# Mutating a minibinder against a DUF4878 domain protein

The target was a DUF4878 domain-containing protein from Alteromonadales; the sequence used may represent just one domain.

Target sequence: MKKLIIYVLLALVISCSGTGQKSVISPYQYYGQYLQFLKAKDYDAAIDMLSAYNQKRFQSRNTQESFEEFFPFFSSVDSVVVKEFAHYQEVGKAKACLTVSGFNLAGEPASLNFELLNERSGWKFNYVHMAYHDSKNEFPKAAVCPEIL

The starting design was a 91-residue minibinder: MSKKKKKKFSPAEFLELLAFARRIIRLLRRLLGPKGKIIIHLAQNEDEISLYVKLKLKDKNGETKKLTFRTPFGEEEEFIEEILKAIKELK

This is the structural model for those sequences.
């Protein structure tokens, strides 16, 4: 009786905790989850991590364009910083900025600069810019928000 | 007549853009020696991809000047000449 109740409770918790809960994870932890989806080539999951604005643009695209063709920056995130050196985040109520600096496969110093929006289900990626540096000494020492022109 | 151009980058074309950004850094560091800071920014605004070369240099008075150049892609020589002209004008 008690062991059967425990198994039912565990099954219910697993089912409930996987759905509907607003995430409170940091922008950096969110980036870590995004990397996992890119590495697994689970582009449907990766698209779900983008802002409502980006998802609407993707839904309205030429239906023959792949995720990689439509979002070359977001789909290349896992190749820009392969070995992380540092990260910084600035977290506001409606927006966050995350900078991740490190090295690509060729050992070249680069940074990813994200803007995240705090949407109903939690953080969502709105923009990503890339920066290449001539050395690691030029890595940002604080979060750099993407500027939109 | 619309001048709006939708450019979609294949994955291979995007990798070549990244390689071009890395070549620019190496060239500019060779030209500037140990002086200044060089950053290449790649940004996308909807369907437009932009590459910006950002330089932070000190002028003769020791004041930091920030220069930003946007490349139109595929015109490397003109782009480099524009940067060199701007650097020369700081002296």
């Amino acid at each position: 009786m008690k062991k059967l109740i425990i198994y039912v409770l565990l099954a219910l918790v697993i089912s409930c905790s996987g759905t509907g809960q607003k995430s409170v994870i940091s922008p950096y932890q969110y980036y870590g989850q995004y990397l996992q989806f890119l590495k697994a080539k689970d582009y449907d999951a990766a698209i779900d991590m983008l802002s409502a604005y980006n998802q609407k643009r993707f839904q309205s695209r030429n239906t023959q364009e792949s995720f990689e063709e439509f979002f070359p920056f977001f789909s290349s995130v896992d190749s820009v910083v392969v070995k992380e050196f540092a990260h910084y985040q600035e977290v506001g109520k409606a927006k966050a900025c995350l900078t991740v600096s490190g090295f690509n496969l060729a050992g070249e110093p680069a940074s990813l600069n994200f803007e995240l929006l705090n949407e109903r289900s939690g953080w969502k990626f709105n923009y990503v810019h890339m920066a290449y540096h001539d050395s690691k000494n030029e890595f940002p020492k604080a979060a750099v928000c993407p500027e939109i022109l | 007549m619309s001048k709006k151009k939708k450019k979609k980058f294949s994955p291979a074309e995007f990798l070549e853009l990244l390689a071009f950004a890395r070549r620019i850094i190496r060239l500019l560091r060779r030209l500037l020696g140990p002086k200044g800071k060089i950053i290449i920014h790649l940004a996308q605004n909807e369907d437009e991809i932009s590459l910006y070369v950002k330089l932070k240099l000190k002028d003769k008075n020791g004041e930091t000047k920030k220069l930003t150049f946007r490349t139109p892609f595929g015109e490397e020589e003109e782009f480099i000449e524009e940067i060199l002209k701007a650097i020369k004008e700081l002296k």

The site centred on a target strand running through His129, Met130, Ala131, Tyr132 and His133, with Pro72 and Phe73 on a nearby helix and charged residues around the margins. The binder paired its first strand with this strand and laid its first helix alongside. Every structure and outcome described here came from computation, and none from experiment.

A script chose the binder mutations, applying each set to the best design so far, called the parent.

## The paired strands and their surroundings

Trial 1 changed isoleucine 39 to threonine and histidine 41 to valine, both on the first strand. Ile39 had grazed target residues 131 to 133, and His41 had packed on target Ala131. Predicted binding went up, and this variant became the parent. Thr39 hydrogen-bonded to target His133 and packed on Ala131, while Val41 rested on target His129. Both residues are β-branched and suit a strand, but their contributions were not separated.

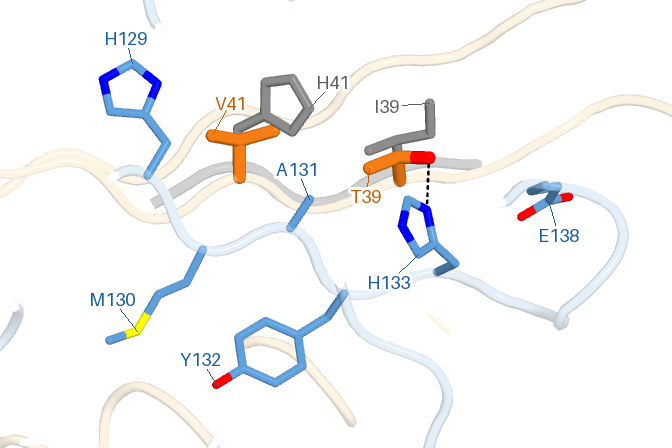
Isoleucine 39 to threonine and histidine 41 to valine beside target residues 129 to 133, with old side chains gray, new ones orange and the target blue. Throughout, dashed lines are the polar contacts of just the one model drawn; some don't hold up in repeat predictions, and the text doesn't count them.

Trial 2 changed leucine 42 to histidine and glutamate 46 to glutamine. Leu42 had packed on target Phe73 and Tyr132, and Glu46, in the following loop, had hydrogen-bonded to target Tyr53 and, through backbone, Arg57. In silico, affinity declined relative to the parent. His42 kept the packing and added a hydrogen bond to Tyr132, but Gln46 lost both bonds. A polar ring between aromatics, or the lost charge near Arg57, may have been responsible.

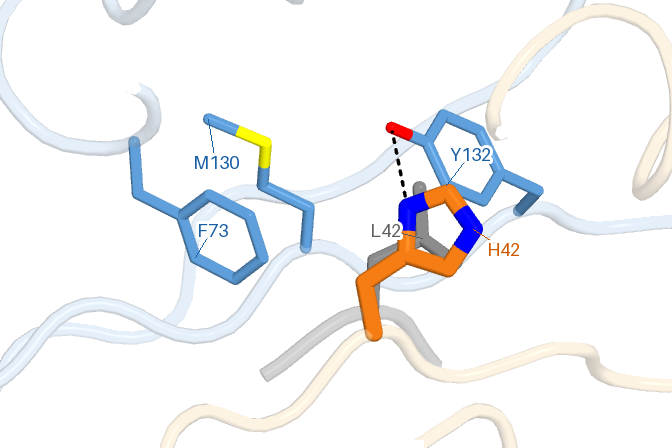
Leucine 42 to histidine with target Phe73, Met130 and Tyr132.

Trial 3 changed phenylalanine 9 to isoleucine, tyrosine 52 to phenylalanine and isoleucine 83 to valine. Phe9 had lain on target Pro72 and Tyr52 on target Leu149; Ile83 had no lasting contact. Set against the parent, the variant was an equivalent binder in prediction and was not kept. Ile9 and Phe52 retained the same partners, suggesting that other hydrophobic side chains could serve there.

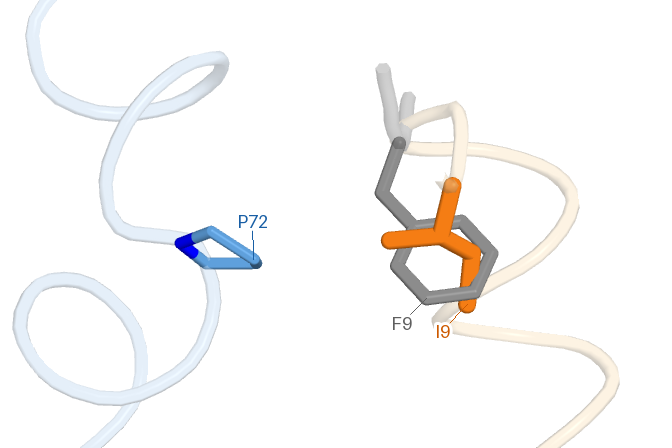
Phenylalanine 9 to isoleucine beside target Pro72.

Trial 4 altered the first helix: phenylalanine 14 to leucine, leucine 18 to isoleucine and isoleucine 25 to tryptophan. Phe14 had touched target Phe73, Ser76 and Met130, Leu18 had touched Tyr132, and Ile25 both Tyr132 and Asp134. The mutations seemed to diminish predicted affinity sharply. Leu14 lost Ser76, Ile18 stayed on Tyr132, and Trp25 held only Asp134. Binder Ile38 also lost its backbone pairing with Asp134, so the bulky indole may have pried that end apart.

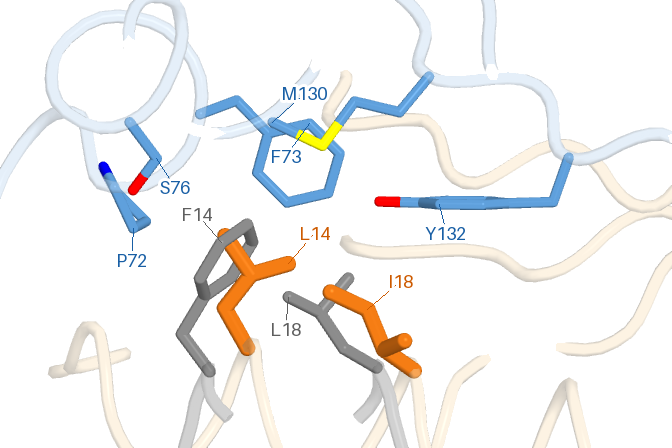
Phenylalanine 14 to leucine and leucine 18 to isoleucine with target Phe73, Ser76, Met130 and Tyr132.

Trial 5 changed threonine 39 to isoleucine and glutamate 46 to aspartate, residues that had hydrogen-bonded to target His133 and to target Tyr53 and Arg57, respectively. Predicted binding stayed put, and the parent stood. Ile39 made only glancing contact, while Asp46 still bonded to Tyr53 and packed against it. The threonine's hydrogen bond was apparently dispensable, unless the aspartate compensated.

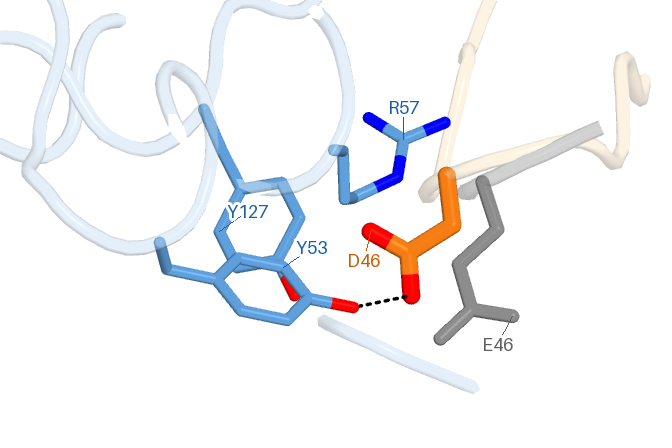
Glutamate 46 to aspartate with target Tyr53, Arg57 and Tyr127.

Trial 6 changed lysine 8 to arginine, isoleucine 40 to valine and valine 41 to alanine. Lys8 had leaned on target Glu65, Ile40 had paired with the target's backbone at Tyr132, and Val41 had touched His129. Computed affinity was on par with the parent, which was retained. Arg8 formed a salt bridge with Glu65, Val40 preserved the pairing and Ala41 packed on target Ala131. These strand positions seemed to tolerate smaller side chains.

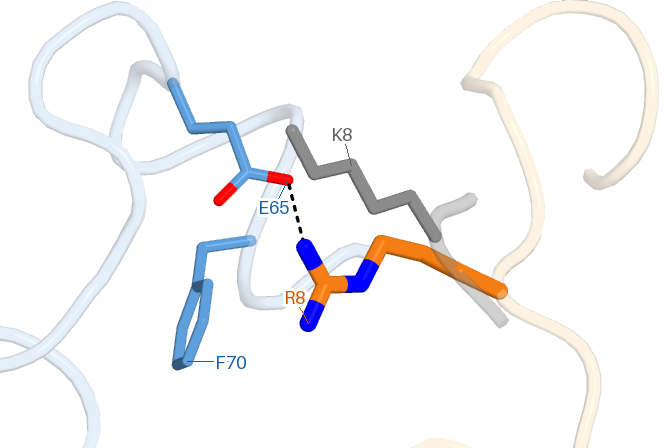
Lysine 8 to arginine near target Glu65 and Phe70, with the old binder superimposed on the new pose.

Trial 7 changed lysine 37 to methionine and arginine 70 to tryptophan. Lys37 had packed on target Glu138, and Arg70, on the third strand, had brushed target Leu149. The variant was predicted to bind as well as the parent and was not adopted. Met37 packed as the lysine had, suggesting that its charge mattered little, and Trp70 settled on Leu149 without evident benefit.

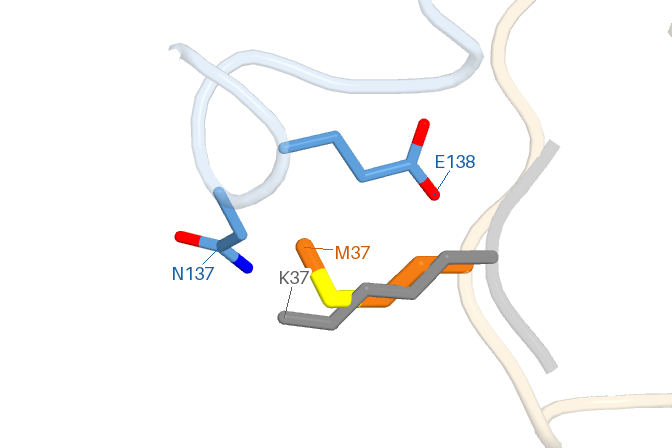
Lysine 37 to methionine beside target Asn137 and Glu138.

Trial 8 changed isoleucine 40 to leucine and glutamate 46 to lysine. Ile40 had made backbone hydrogen bonds with target Tyr132, and Glu46 had engaged target Tyr53 and Arg57. The pair appeared to lower modelled affinity. Leu40 kept the pairing, but Lys46 lost Tyr53 and brought positive charge near Arg57. With trials 2 and 5, this hinted at a preference for an acid at 46, although the loss of β-branching at 40 could also have counted.

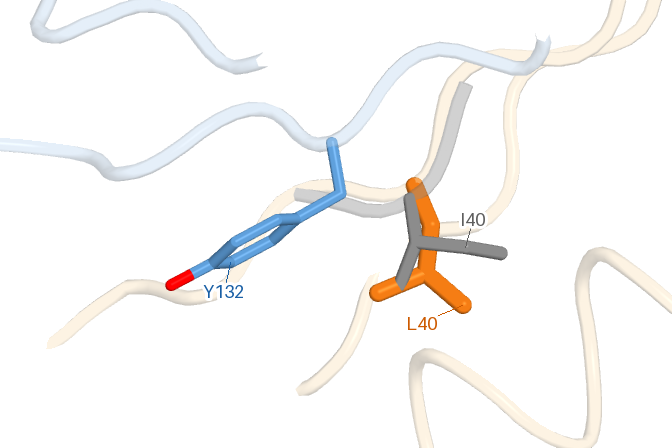
Isoleucine 40 to leucine beside target Tyr132.

## The first helix and the far end of the strand

Trial 9 changed leucine 18 to glutamine, glutamine 44 to lysine and asparagine 45 to tyrosine. Leu18 had packed on target Tyr132 and Gln44 on Pro72 and Phe73, while Asn45 had scarcely reached Tyr127 and Ile148. Predicted binding rose, making this the new parent.

Tyr45 packed among target Tyr127, His129, Glu147 and Ile148, hydrogen-bonding to His129 and to the backbone of the latter two. Gln18 added a hydrogen bond to Tyr132, and binder Arg22 gained contacts with Tyr132 and the backbone of target Pro109. Lys44 stayed on Phe73 but lay near the like-charged target Arg57. The tyrosine, filling a little-used surface, was a plausible source of the gain, though it was not tested alone.

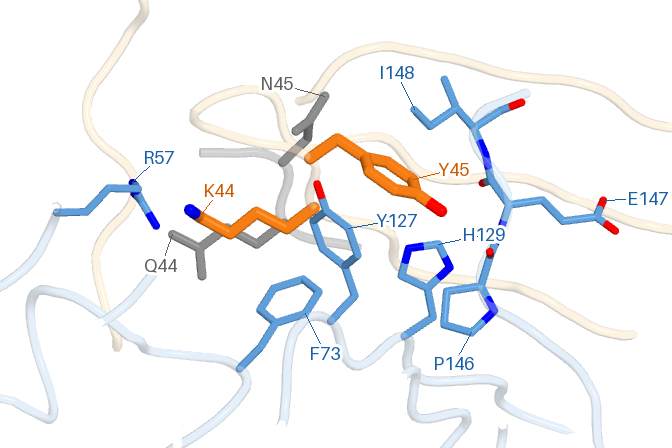
Glutamine 44 to lysine and asparagine 45 to tyrosine with target Arg57, Phe73, Tyr127, His129, Glu147 and Ile148.

Trial 10 changed arginine 22 to lysine, alanine 43 to tyrosine and aspartate 47 to tyrosine. Arg22 had salt-bridged target Glu108, packed on Tyr132 and bonded to the backbone of Pro109 and His133. Ala43 had touched target His129, and Asp47 had salt-bridged Arg57. In silico, affinity fell below the parent's. Lys22 kept only Glu108, Tyr43 stayed on His129, and Tyr47 exchanged its salt bridge for packing on target Phe70. Losing either that bridge or arginine's branched hydrogen bonding could explain the decline.

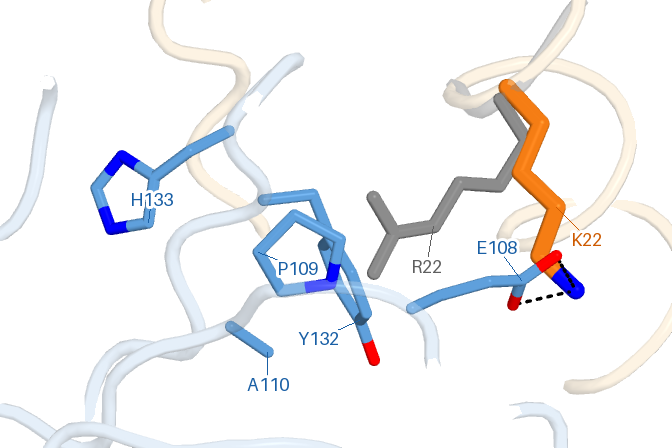
Arginine 22 to lysine with target Glu108, Pro109, Tyr132 and His133.

Trial 11 changed lysine 8 to serine, proline 11 to lysine and isoleucine 25 to histidine. Lys8 had skimmed target Glu65, Pro11 had packed on Glu69, and Ile25 on Tyr132, His133 and Asp134. Set against the parent, the variant was a much weaker predicted binder. Ser8 hydrogen-bonded to Glu65, but Lys11 left Glu69 and His25 left Tyr132. As in trial 4, a ring at 25 seemed a poor fit, though removing the proline may also have mattered.

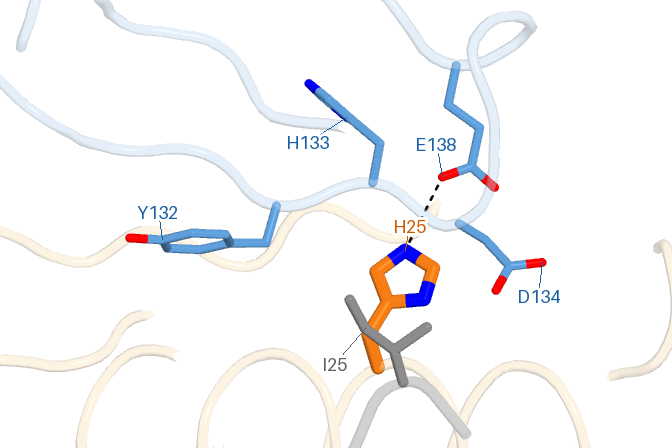
Isoleucine 25 to histidine with target Tyr132, His133, Asp134 and Glu138.

Trial 12 changed arginine 22 to valine, isoleucine 25 to tyrosine and threonine 39 to arginine. All had contacted target His133, with Arg22 and Ile25 also on Tyr132 and Arg22 on Glu108. The mutations seemed to reduce predicted affinity severely. The binder could not be placed reliably, so its new contacts were unknown. Removing the arginine while enlarging two residues near His133 may have disrupted the fit.

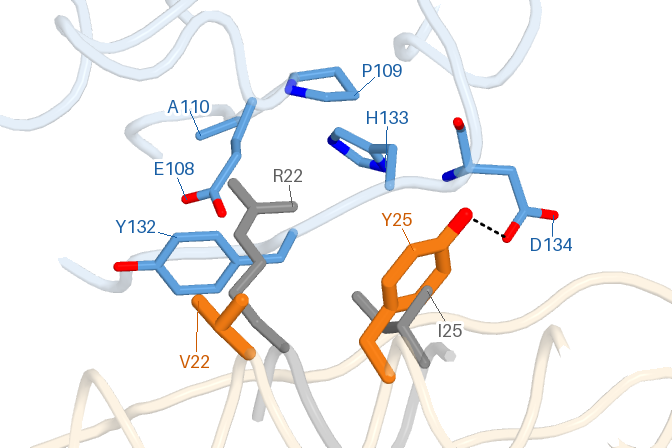
Arginine 22 to valine and isoleucine 25 to tyrosine, in an uncertain pose, with target Glu108, Pro109 and residues 132 to 134.

## The loops and strand edges

Trial 13 changed glutamate 46 to aspartate and serine 50 to tyrosine. In this parent Glu46 only grazed target Tyr53 and Arg57, and Ser50 had no persistent contact. Predicted binding held level, and the parent remained. Asp46 hydrogen-bonded to Tyr53, while Tyr50 found no steady partner. The shorter acid again appeared acceptable.

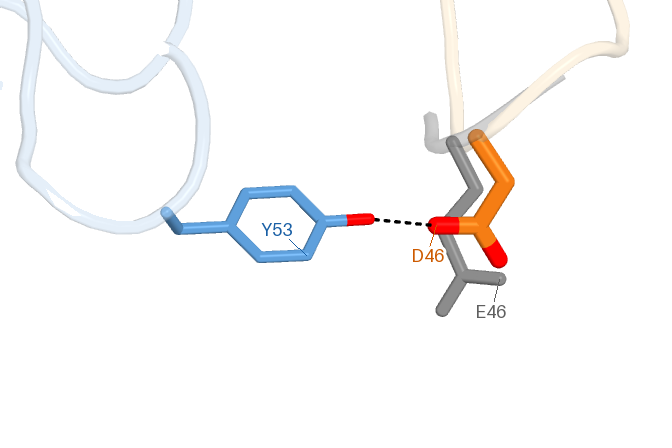
Glutamate 46 to aspartate beside target Tyr53.

Trial 14 changed glycine 36 to histidine and tyrosine 45 to histidine. Gly36 had lightly touched target Glu138, and Tyr45 had engaged Tyr127, His129, Glu147 and Ile148. Computed affinity declined relative to the parent. His36 remained marginal, whereas His45 kept only its packing on Ile148. The smaller ring probably could not span the site, although replacing a loop glycine may have added strain.

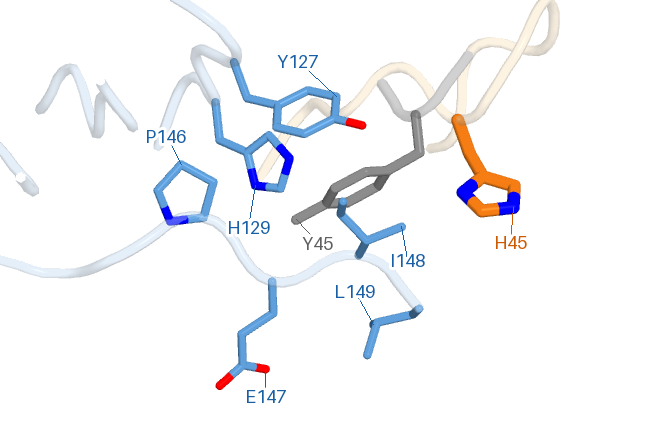
Tyrosine 45 to histidine with target Tyr127, His129 and residues 146 to 149.

Trial 15 changed arginine 29 to tyrosine, threonine 39 to tyrosine and lysine 54 to isoleucine. Arg29 had salt-bridged target Asp134 and Glu138, Thr39 had bonded to His133, and Lys54 had no stable contact. The variant was modelled as a far weaker binder than the parent. Tyr29 merely packed on Asp134, Tyr39 reached target Asn113 and Ala131, and Ile54 brushed Leu149. Binder Ile25 also slipped off Tyr132. The lost salt bridges and added bulk at 39 were both plausible causes.

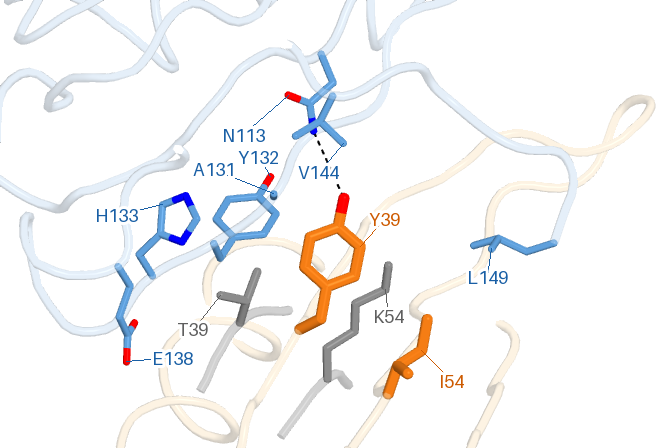
Threonine 39 to tyrosine and lysine 54 to isoleucine with target Asn113, Ala131, His133 and Leu149.

## The helix face over the target's Tyr132

Trial 16 changed lysine 8 to proline and glutamine 18 to methionine. Lys8 had hardly touched target Glu65, while Gln18 had both packed on and hydrogen-bonded to Tyr132. The pair seemed to diminish predicted affinity. Pro8 made no lasting contact, and Met18 packed without the hydrogen bond. That bond may have been useful, though the proline could also have constrained its loop.

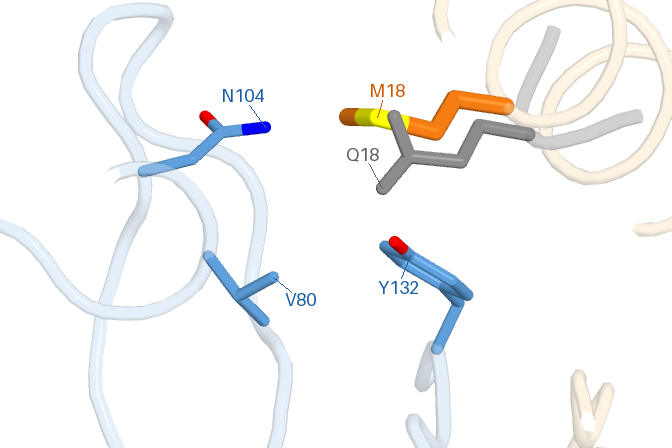
Glutamine 18 to methionine with target Val80, Asn104 and Tyr132.

Trial 17 changed glutamine 18 to arginine, arginine 22 to phenylalanine and lysine 44 to arginine. Gln18 had bonded to target Tyr132, Arg22 to Glu108, Pro109 and His133, and Lys44 had packed on Phe73. Predicted binding went down. Arg18 and Phe22 still packed on Tyr132 but lost their predecessors' polar interactions. Arg44 bonded to the backbone of target Phe70 yet remained near Arg57. Packing alone seemed an inadequate substitute on this helix face.

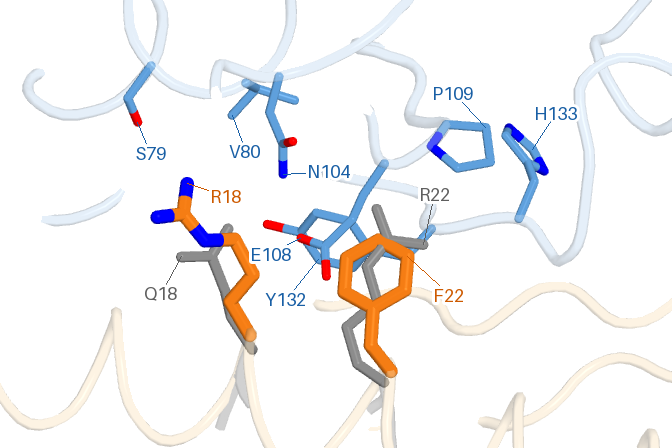
Arginine 22 to phenylalanine and glutamine 18 to arginine with target Asn104, Glu108, Pro109, Tyr132 and His133.

## What the target asked of a binder

The best design was the trial 9 variant, carrying Thr39 and Val41 from trial 1 together with Gln18, Lys44 and Tyr45. It was predicted to bind far better than the starting design, with a confidently modelled interface.

Final sequence: MSKKKKKKFSPAEFLELQAFARRIIRLLRRLLGPKGKITIVLAKYEDEISLYVKLKLKDKNGETKKLTFRTPFGEEEEFIEEILKAIKELK

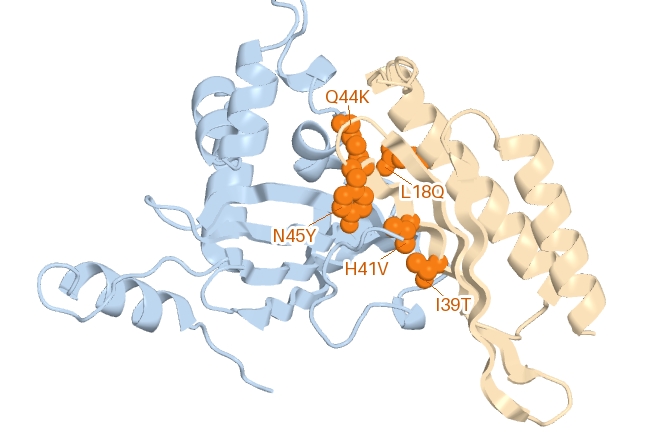
The final complex, with the target pale blue, the binder pale orange and side chains that differ from the start as orange spheres.

The predictions favored a binder strand paired through positions 38, 40 and 42 with the backbone of target Asp134, Tyr132 and Met130, and hydrophobic side chains at binder positions 14, 42 and 49 around target Phe73. On the helix they favored glutamine at 18 and isoleucine at 25 against target Tyr132, arginine at 22 for Glu108 and nearby backbone, and arginine at 29 for Asp134 and Glu138. They also favored tyrosine at 45, reaching target His129 and the C-terminal loop, and acids at 46 and 47 near target Arg57.

Conservative changes at binder positions 9, 41 and 52 were tolerated. The predictions argued against rings at 25, large residues at 39, a smaller ring at 45, and removal of either arginine or the loop acids. Because every trial combined mutations, these preferences remained inferences from recurring patterns.